The target is a winged helix-turn-helix transcriptional regulator from Bacillota.

Target sequence: MELTKLLKAMSDETRFKILTLLLEHNYCVRGLAKKLDLSEAAVSQHLKILKEAELIVGEKKGYFMHYDVKRDKLHQISSQIEELALIERKTCKPENANCKTSEKTRCHNQKDSSNGYKEGCRHNHGSRHRYKA

Starting minibinder sequence: PLSEEELRRRLSEAVYIEEEGGKYYIRFVSPNELAEMLEFDYGDADEFETEEEAEDAMEEMIEFYIERQQ

Computed backbone of the complex, before any changes:
Amino acid sequence: MELTKLLKAMSDETRFKILTLLLEHNYCVRGLAKKLDLSEAAVSQHLKILKEAELIVGEKKGYFMHYDVKRDKLHQISSQIEELALIERKTCKPENANCKTSEKTRCHNQKDSSNGYKEGCRHNHGSRHRYKA
Amino acid sequence: PLSEEELRRRLSEAVYIEEEGGKYYIRFVSPNELAEMLEFDYGDADEFETEEEAEDAMEEMIEFYIERQQ
């Protein structure tokens, strides 16, 4: 859930460019507006969205605003995307009497044949592979 | 590679204070590469009520730039 808020905030083309620029340099609103060929009002609204998502922080230090990208949030997004990539596929086993017909069909080749459990669905924890070590 | 002393001198030459309508503003010399970089970072500074405030802000901007180079 929090990941989707972060992704919504950063996936806009302009806001992604703003993040990239702020990672490279400290830009004020006017500098960003010039770099992006946008009005200062448009840039300010994008910065507000990024700030509300906690992807950036803005602090007035003395006379000037300083914007920093929350690098820990970027690392968080990276980790959560990796977790998505590592989700293991569930299998529909032929012995399970509660398995719906549509699930058996989608899991094709996981029928009641002697090796049908995992022939159609591959997993990292295929314990049967150890027999051939 | 510029020494810090030389960099400070060039930064001080890249900006100046202008009075307009009883207010004070930090202005950026053009053309000047350091001034362009400073303007991108700090070019939306508010107007200042006194010359002293503008001078303090200008010195602070230079210090922030120097600090960032480290």

All structures and binding outcomes here are computed predictions, not laboratory measurements.

Trial 1. Should the binder carry p.Glu53Tyr, its predicted affinity falls below that of the starting design, which serves as the parent until a variant improves on it. Binder Glu53, in helix 3, only grazes target Tyr63. The tyrosine variant cannot be placed reliably on the target, and so faint an original contact does not explain why.

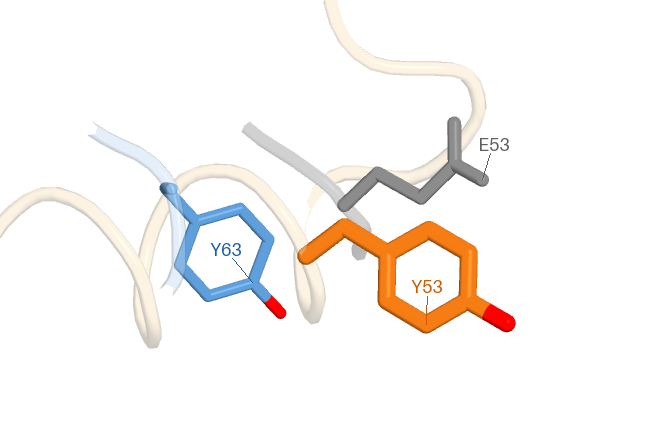
Binder edit p.Glu53Tyr beside target Tyr63, with the old side chain gray, the new one orange and the target's residues blue. Dashes in these pictures mark polar contacts in a single prediction; only those that persist from model to model count as bonds in the text.

Trial 2. The p.Phe64Thr variant is expected to lose affinity. Binder Phe64, in helix 3, rests against three strand residues of the target: Lys61, His66 and the target's own Phe64. Threonine leaves the binding geometry uncertain, probably because a small polar side chain cannot cover the surface that the ring does.

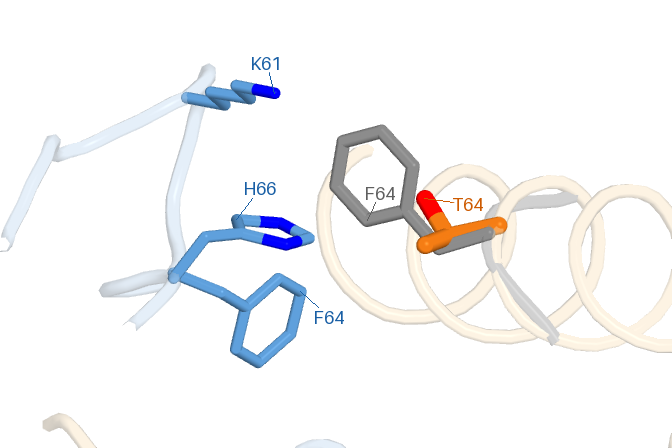
Binder p.Phe64Thr overlaid on the parent's pose, with target Lys61, Phe64 and His66.

Trial 3. With p.Glu4Lys and p.Pro31Glu, the modelled interaction is essentially unaffected. Binder position 4 lies in helix 1 and position 31 in a loop. Neither keeps a steady contact with the target before or after, which plausibly explains their tolerance. The edits are not kept.

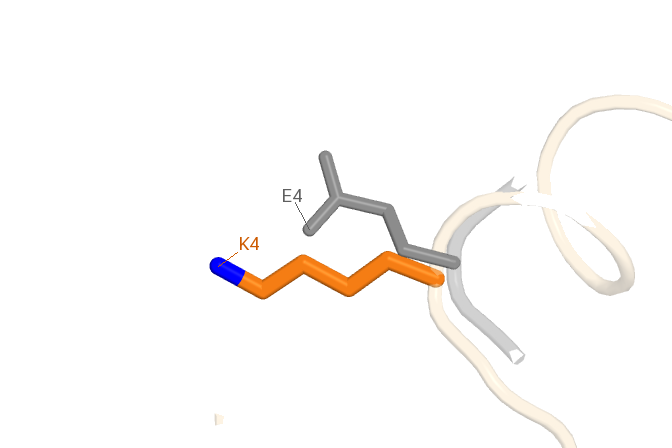
Binder p.Glu4Lys, with no target residue near enough to draw.

Trial 4. Relative to the parent, p.Asp56Thr with p.Phe64Arg is predicted to disfavor complex formation. In the parent's helix 3, Asp56 lies against target Tyr63, and Phe64 against the target's strands. The variant has no dependable pose. Arginine may be repelled by target Lys61, though either edit could contribute.

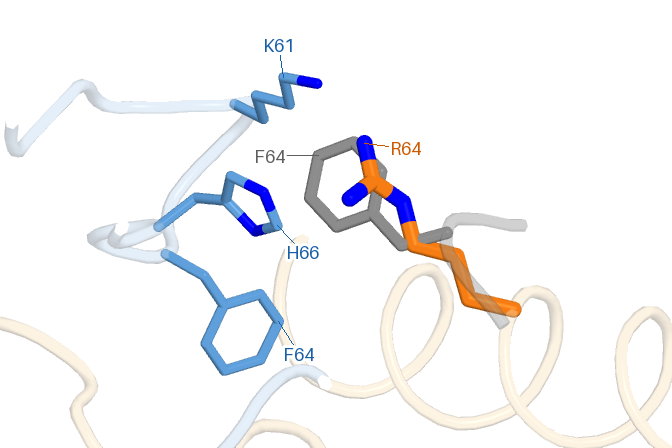
Binder p.Phe64Arg with target Lys61, Phe64 and His66.

Trial 5. Where p.Gly43Phe and p.Ala57Pro are made, computed affinity slips. Binder Gly43, in a loop, hydrogen-bonds through its backbone to target Arg30, while binder Ala57, in helix 3, nestles against target Tyr63 and Phe64. The new contacts are uncertain. A ring could crowd the loop and proline could distort the helix, but the trial cannot separate these effects.

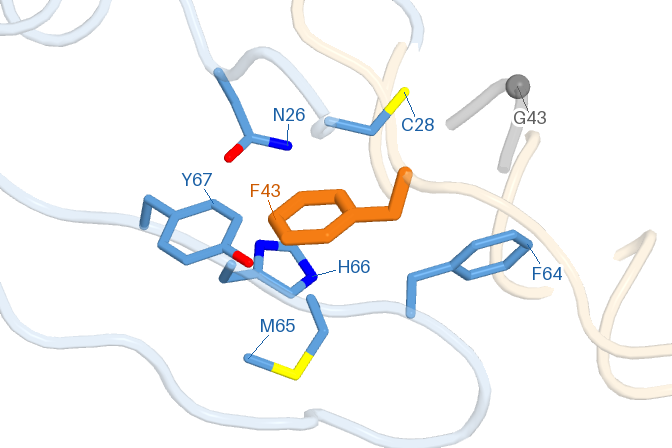
Binder p.Gly43Phe overlaid on the parent's pose, with target residues including Asn26, Cys28, Phe64 and His66.

Trial 6. Should the binder carry p.Glu39Asp and p.Ala45Gly, its expected affinity falls. Binder Glu39, in helix 2, just brushes target Cys28 and Lys34, and binder Ala45, in the loop, touches target Phe64. No clear arrangement emerges for the variant. Losing alanine's methyl group may remove packing and loosen the loop, although the shorter acid could also matter.

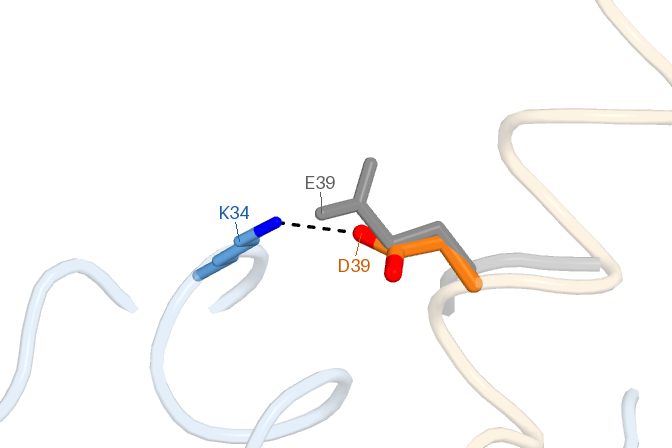
Binder p.Glu39Asp beside target Lys34.

Trial 7. The p.Phe64Lys variant is predicted to lose affinity. It gives up the ring that meets target Lys61, Phe64 and His66, and its placement is unresolved. Since long lysine and short threonine both fall behind, this binder position appears to need a broad nonpolar face more than reach.

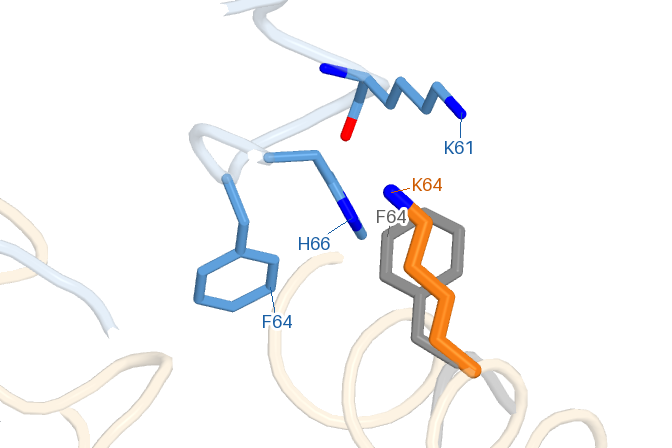
Binder p.Phe64Lys overlaid on the parent's pose, with target Lys61, Phe64 and His66.

Trial 8. Under p.Glu60Pro, the modelled interaction is disfavored. Binder Glu60, in helix 3, sits against target Gly62 and hydrogen-bonds to the backbone of target Tyr63. Proline lacks the carboxylate and tends to break helices, and either property might explain why the variant finds no convincing fit.

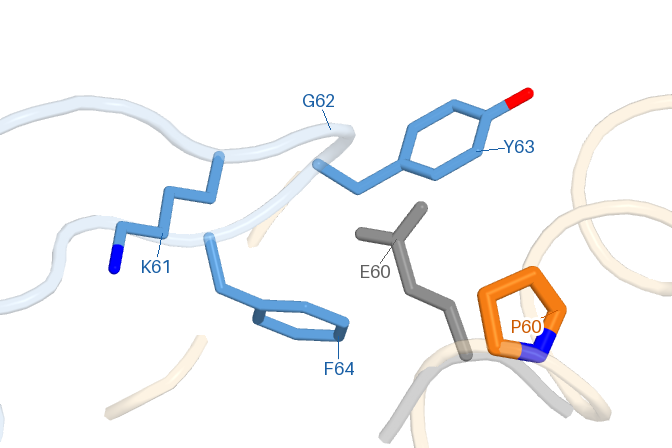
Binder p.Glu60Pro overlaid on the parent's pose, with target Lys61, Gly62, Tyr63 and Phe64.

Trial 9. Relative to the parent, p.Phe40Leu is predicted to favor complex formation. Binder Phe40, in helix 2, contacts target Tyr27, Gly31 and Lys34 and shares a backbone hydrogen bond with target Cys28. Leucine keeps all of these and also reaches target Lys35. The smaller, branched side chain seems to fit better along the target helix, where lysines offer nonpolar stems. This variant becomes the parent.

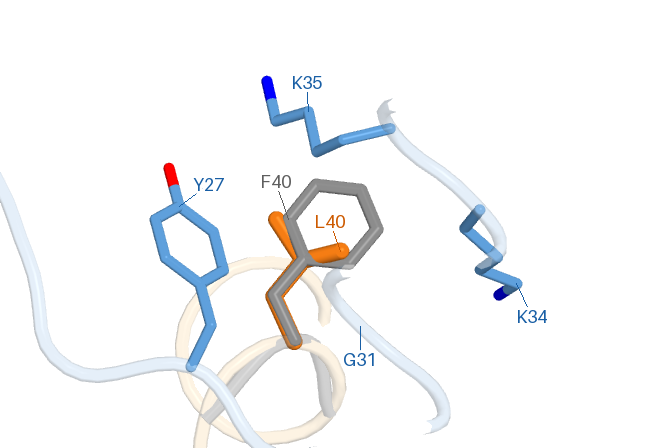
Binder p.Phe40Leu with target Tyr27, Gly31, Lys34 and Lys35.

Trial 10. Where p.Asp44Lys is made, computed affinity drops sharply. In the parent's loop, Asp44 lies against target Cys28, Val29 and Arg30, hydrogen-bonds to the backbone of the latter two, and forms a salt bridge with that arginine. Lysine yields no trustworthy pose. Although target Glu40 is close enough to make a positive charge look attractive, the aspartate's bonds probably outweigh any repulsion from it.

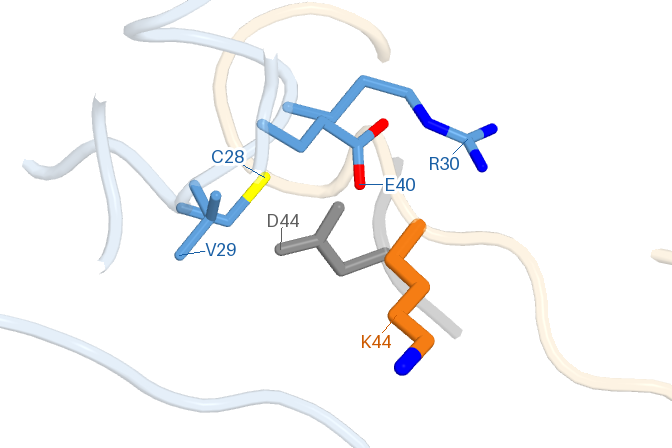
Binder p.Asp44Lys with target Cys28, Val29, Arg30 and Glu40.

Trial 11. Should the binder carry p.Asp44Glu, its predicted affinity falls. Glutamate still touches target Cys28 and Val29 and bonds to the Val29 backbone, but it loses every contact with target Arg30. Charge alone is apparently insufficient: one extra methylene seems to carry the carboxylate out of position.

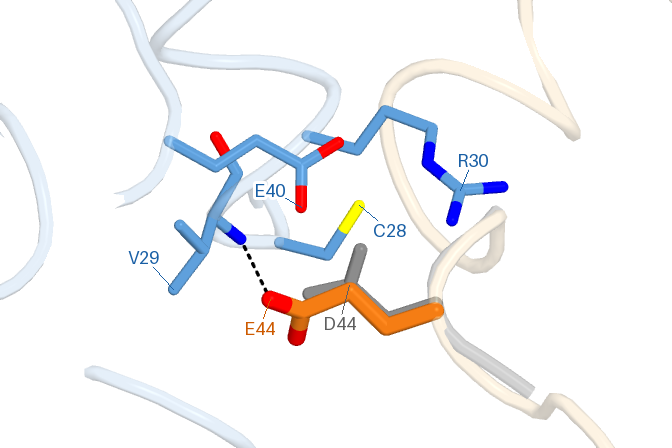
Binder p.Asp44Glu with target Cys28, Val29, Arg30 and Glu40.

Trial 12. The variant with p.Gly43Leu and p.Phe48Lys is expected to lose a great deal of affinity. In the parent, these loop residues supply a backbone hydrogen bond to target Arg30 and a ring against target Tyr63, respectively. How the variant sits is unclear. Crowding where glycine was, loss of aromatic packing, or both may be responsible.

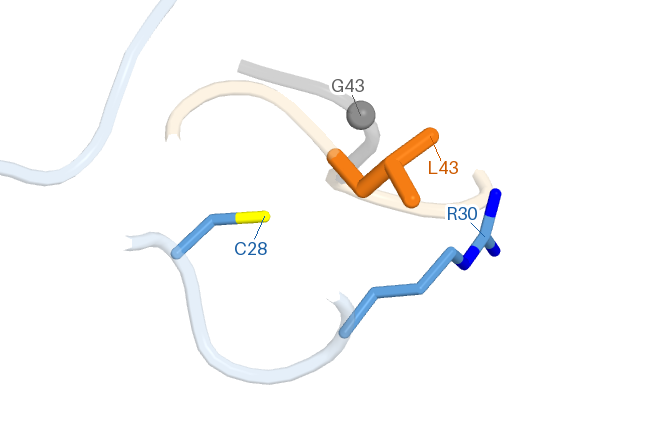
Binder p.Gly43Leu overlaid on the parent's pose, with target Cys28 and Arg30.

Trial 13. Under p.Glu60Arg, the modelled interaction is strongly disfavored. In this parent, Glu60 touches target Gly62 and Phe64 and bonds to the backbone of target Tyr63. Arginine gives no well-defined complex. Its side chain, like proline's, cannot accept a hydrogen bond, which suggests that this target loop needs an acceptor.

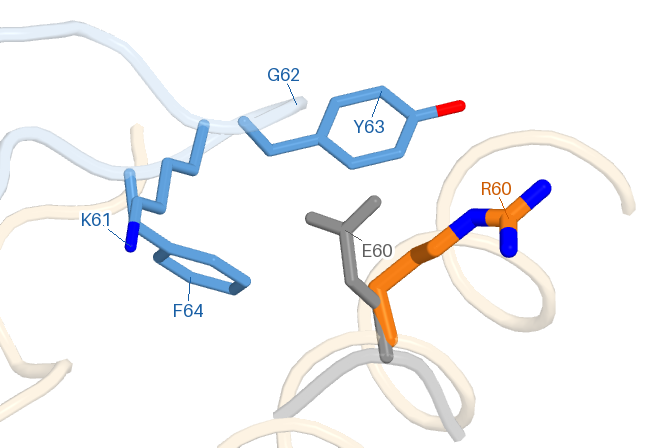
Binder p.Glu60Arg with target Lys61, Gly62, Tyr63 and Phe64.

Trial 14. Relative to the parent, p.Glu53Asp with p.Glu60Asn is predicted to disfavor complex formation heavily. Binder Glu53 merely skims target Tyr63, whereas binder Glu60 bonds to its backbone. The variant's contacts cannot be assigned. Asparagine can accept a hydrogen bond but is shorter and uncharged, a possible cause that this paired change does not isolate.

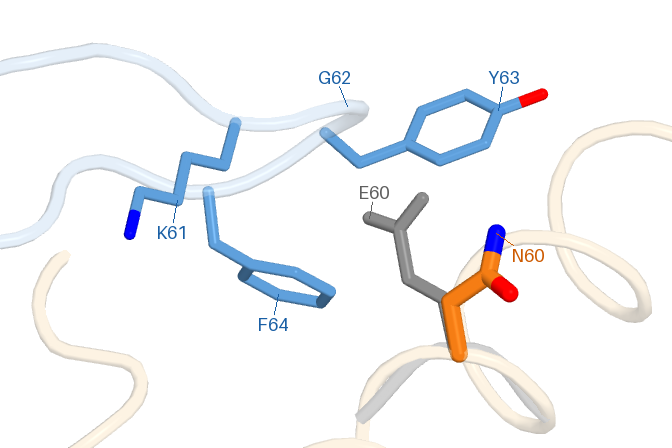
Binder p.Glu60Asn overlaid on the parent's pose, with target Lys61, Gly62, Tyr63 and Phe64.

Trial 15. Where p.Glu39Gln and p.Phe64Ala are made, computed affinity plunges. Binder Glu39 has only a glancing contact with target Cys28, while binder Phe64 covers target Lys61, Phe64 and His66. The variant cannot be positioned with confidence. Loss of the ring is the likelier cause, given the single edits at that position, but glutamine may contribute.

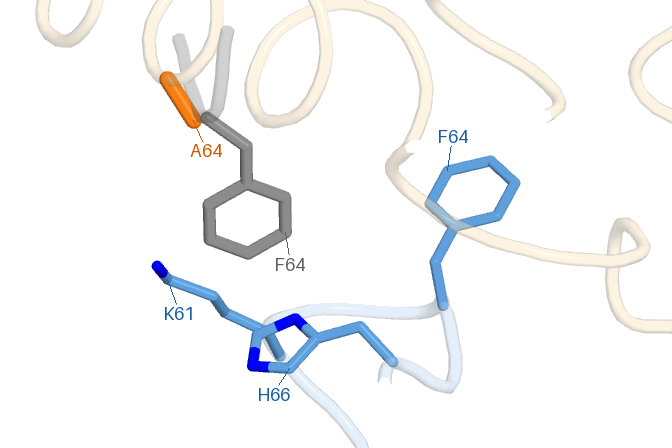
Binder p.Phe64Ala with target Lys61, Phe64 and His66.

Trial 16. Should the binder carry p.Asp44Val and p.Arg68Thr, its expected affinity falls steeply. Binder Asp44 bonds to target Val29 and Arg30, and binder Arg68, in helix 3, leans on target Asn26. No reliable new contacts emerge. Valine's side chain forms neither hydrogen bonds nor salt bridges, which could explain the loss, though threonine's share is unknown.

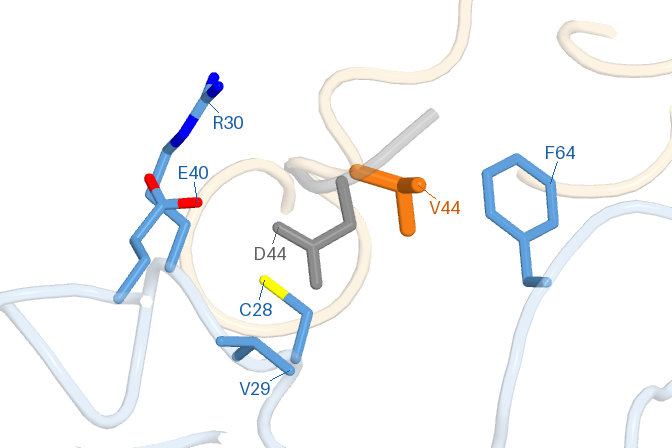
Binder p.Asp44Val with target Cys28, Val29, Arg30, Glu40 and Phe64.

Trial 17. The p.Asp41Ser variant is predicted to gain a great deal of affinity. Binder Asp41, in helix 2, touches target Asn26 and pairs backbone to backbone with target Cys28. Serine retains both contacts and adds a hydrogen bond to the backbone of target Asn26. A small hydroxyl can donate a bond where a carboxylate cannot, and it is easier to shield from water, so it probably suits this target loop better. The variant, which retains Leu40, becomes the parent.

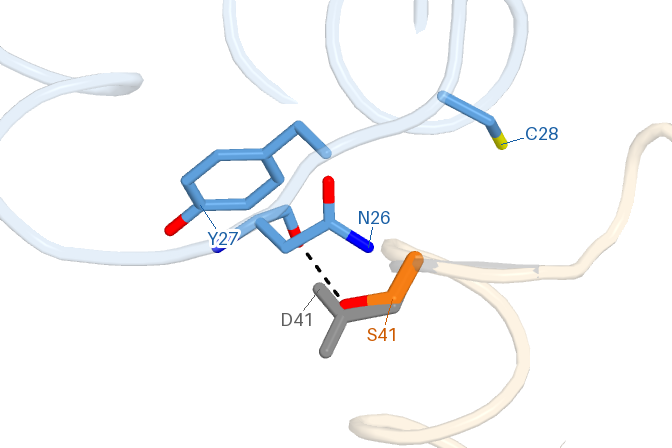
Binder p.Asp41Ser with target Asn26, Tyr27 and Cys28.

Trial 18. With p.Glu39Met and p.Arg68Glu, the modelled interaction is favored. In the parent, Glu39 forms a salt bridge with target Lys34; methionine instead lies against target Arg30 and Lys34. Binder Arg68 rests on target Asn26, whereas glutamate only brushes target His25 and Asn26. Elsewhere, binder Asp44 gains packing against target Val29, and binder Asp46 gains a salt bridge to target Arg30. Methionine may help by covering the nonpolar stems of the two basic residues, but neither edit can be credited alone. Both are kept.

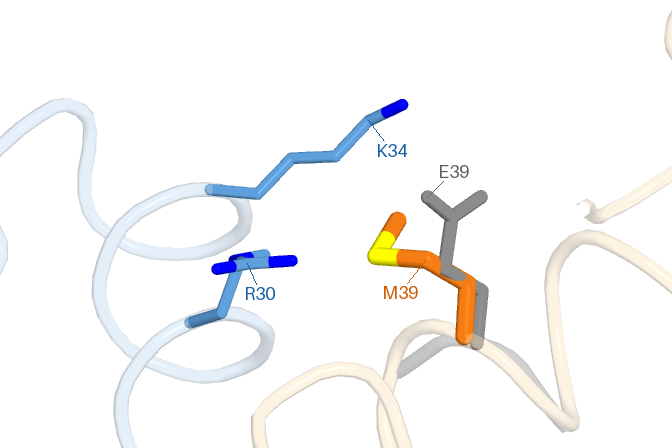
Binder p.Glu39Met with target Arg30 and Lys34.

The best design overall carries p.Glu39Met, p.Phe40Leu, p.Asp41Ser and p.Arg68Glu. Its interface is confidently modelled, and its predicted binding is far better than that of the starting design.

Final sequence: PLSEEELRRRLSEAVYIEEEGGKYYIRFVSPNELAEMLMLSYGDADEFETEEEAEDAMEEMIEFYIEEQQ

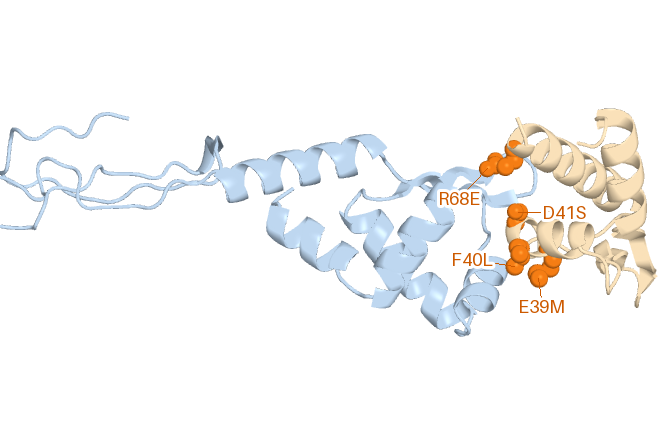
The whole final complex, with the target pale blue, the binder pale orange and side chains that differ from the start as orange spheres.

The predictions favor a binder that holds two patches of this target. Against target His25 to Lys35, they favor leucine at binder position 40 for nonpolar packing, a small hydroxyl at 41 for bonding to target His25 and the Asn26 backbone, and aspartate at 44 for the backbone of target Val29 and Arg30. Binder Met39, Gly43 and Asp46 all engage target Arg30, although none is tested alone.

Against target Lys61 to His66, they favor glutamate at binder position 60 and phenylalanine's ring at 64. Binder Tyr42, Ala45, Phe48, Asp56, Ala57 and Met61 complete a largely nonpolar cradle for target Tyr63 and Phe64.

On the binder, the predictions argue against small or charged replacements for Phe64, lengthening Asp44 or reversing its charge, proline or arginine at 60, and tyrosine at 53. Less certainly, because the evidence comes from paired edits, they also discourage bulk at 43, lysine at 48 and proline at 57.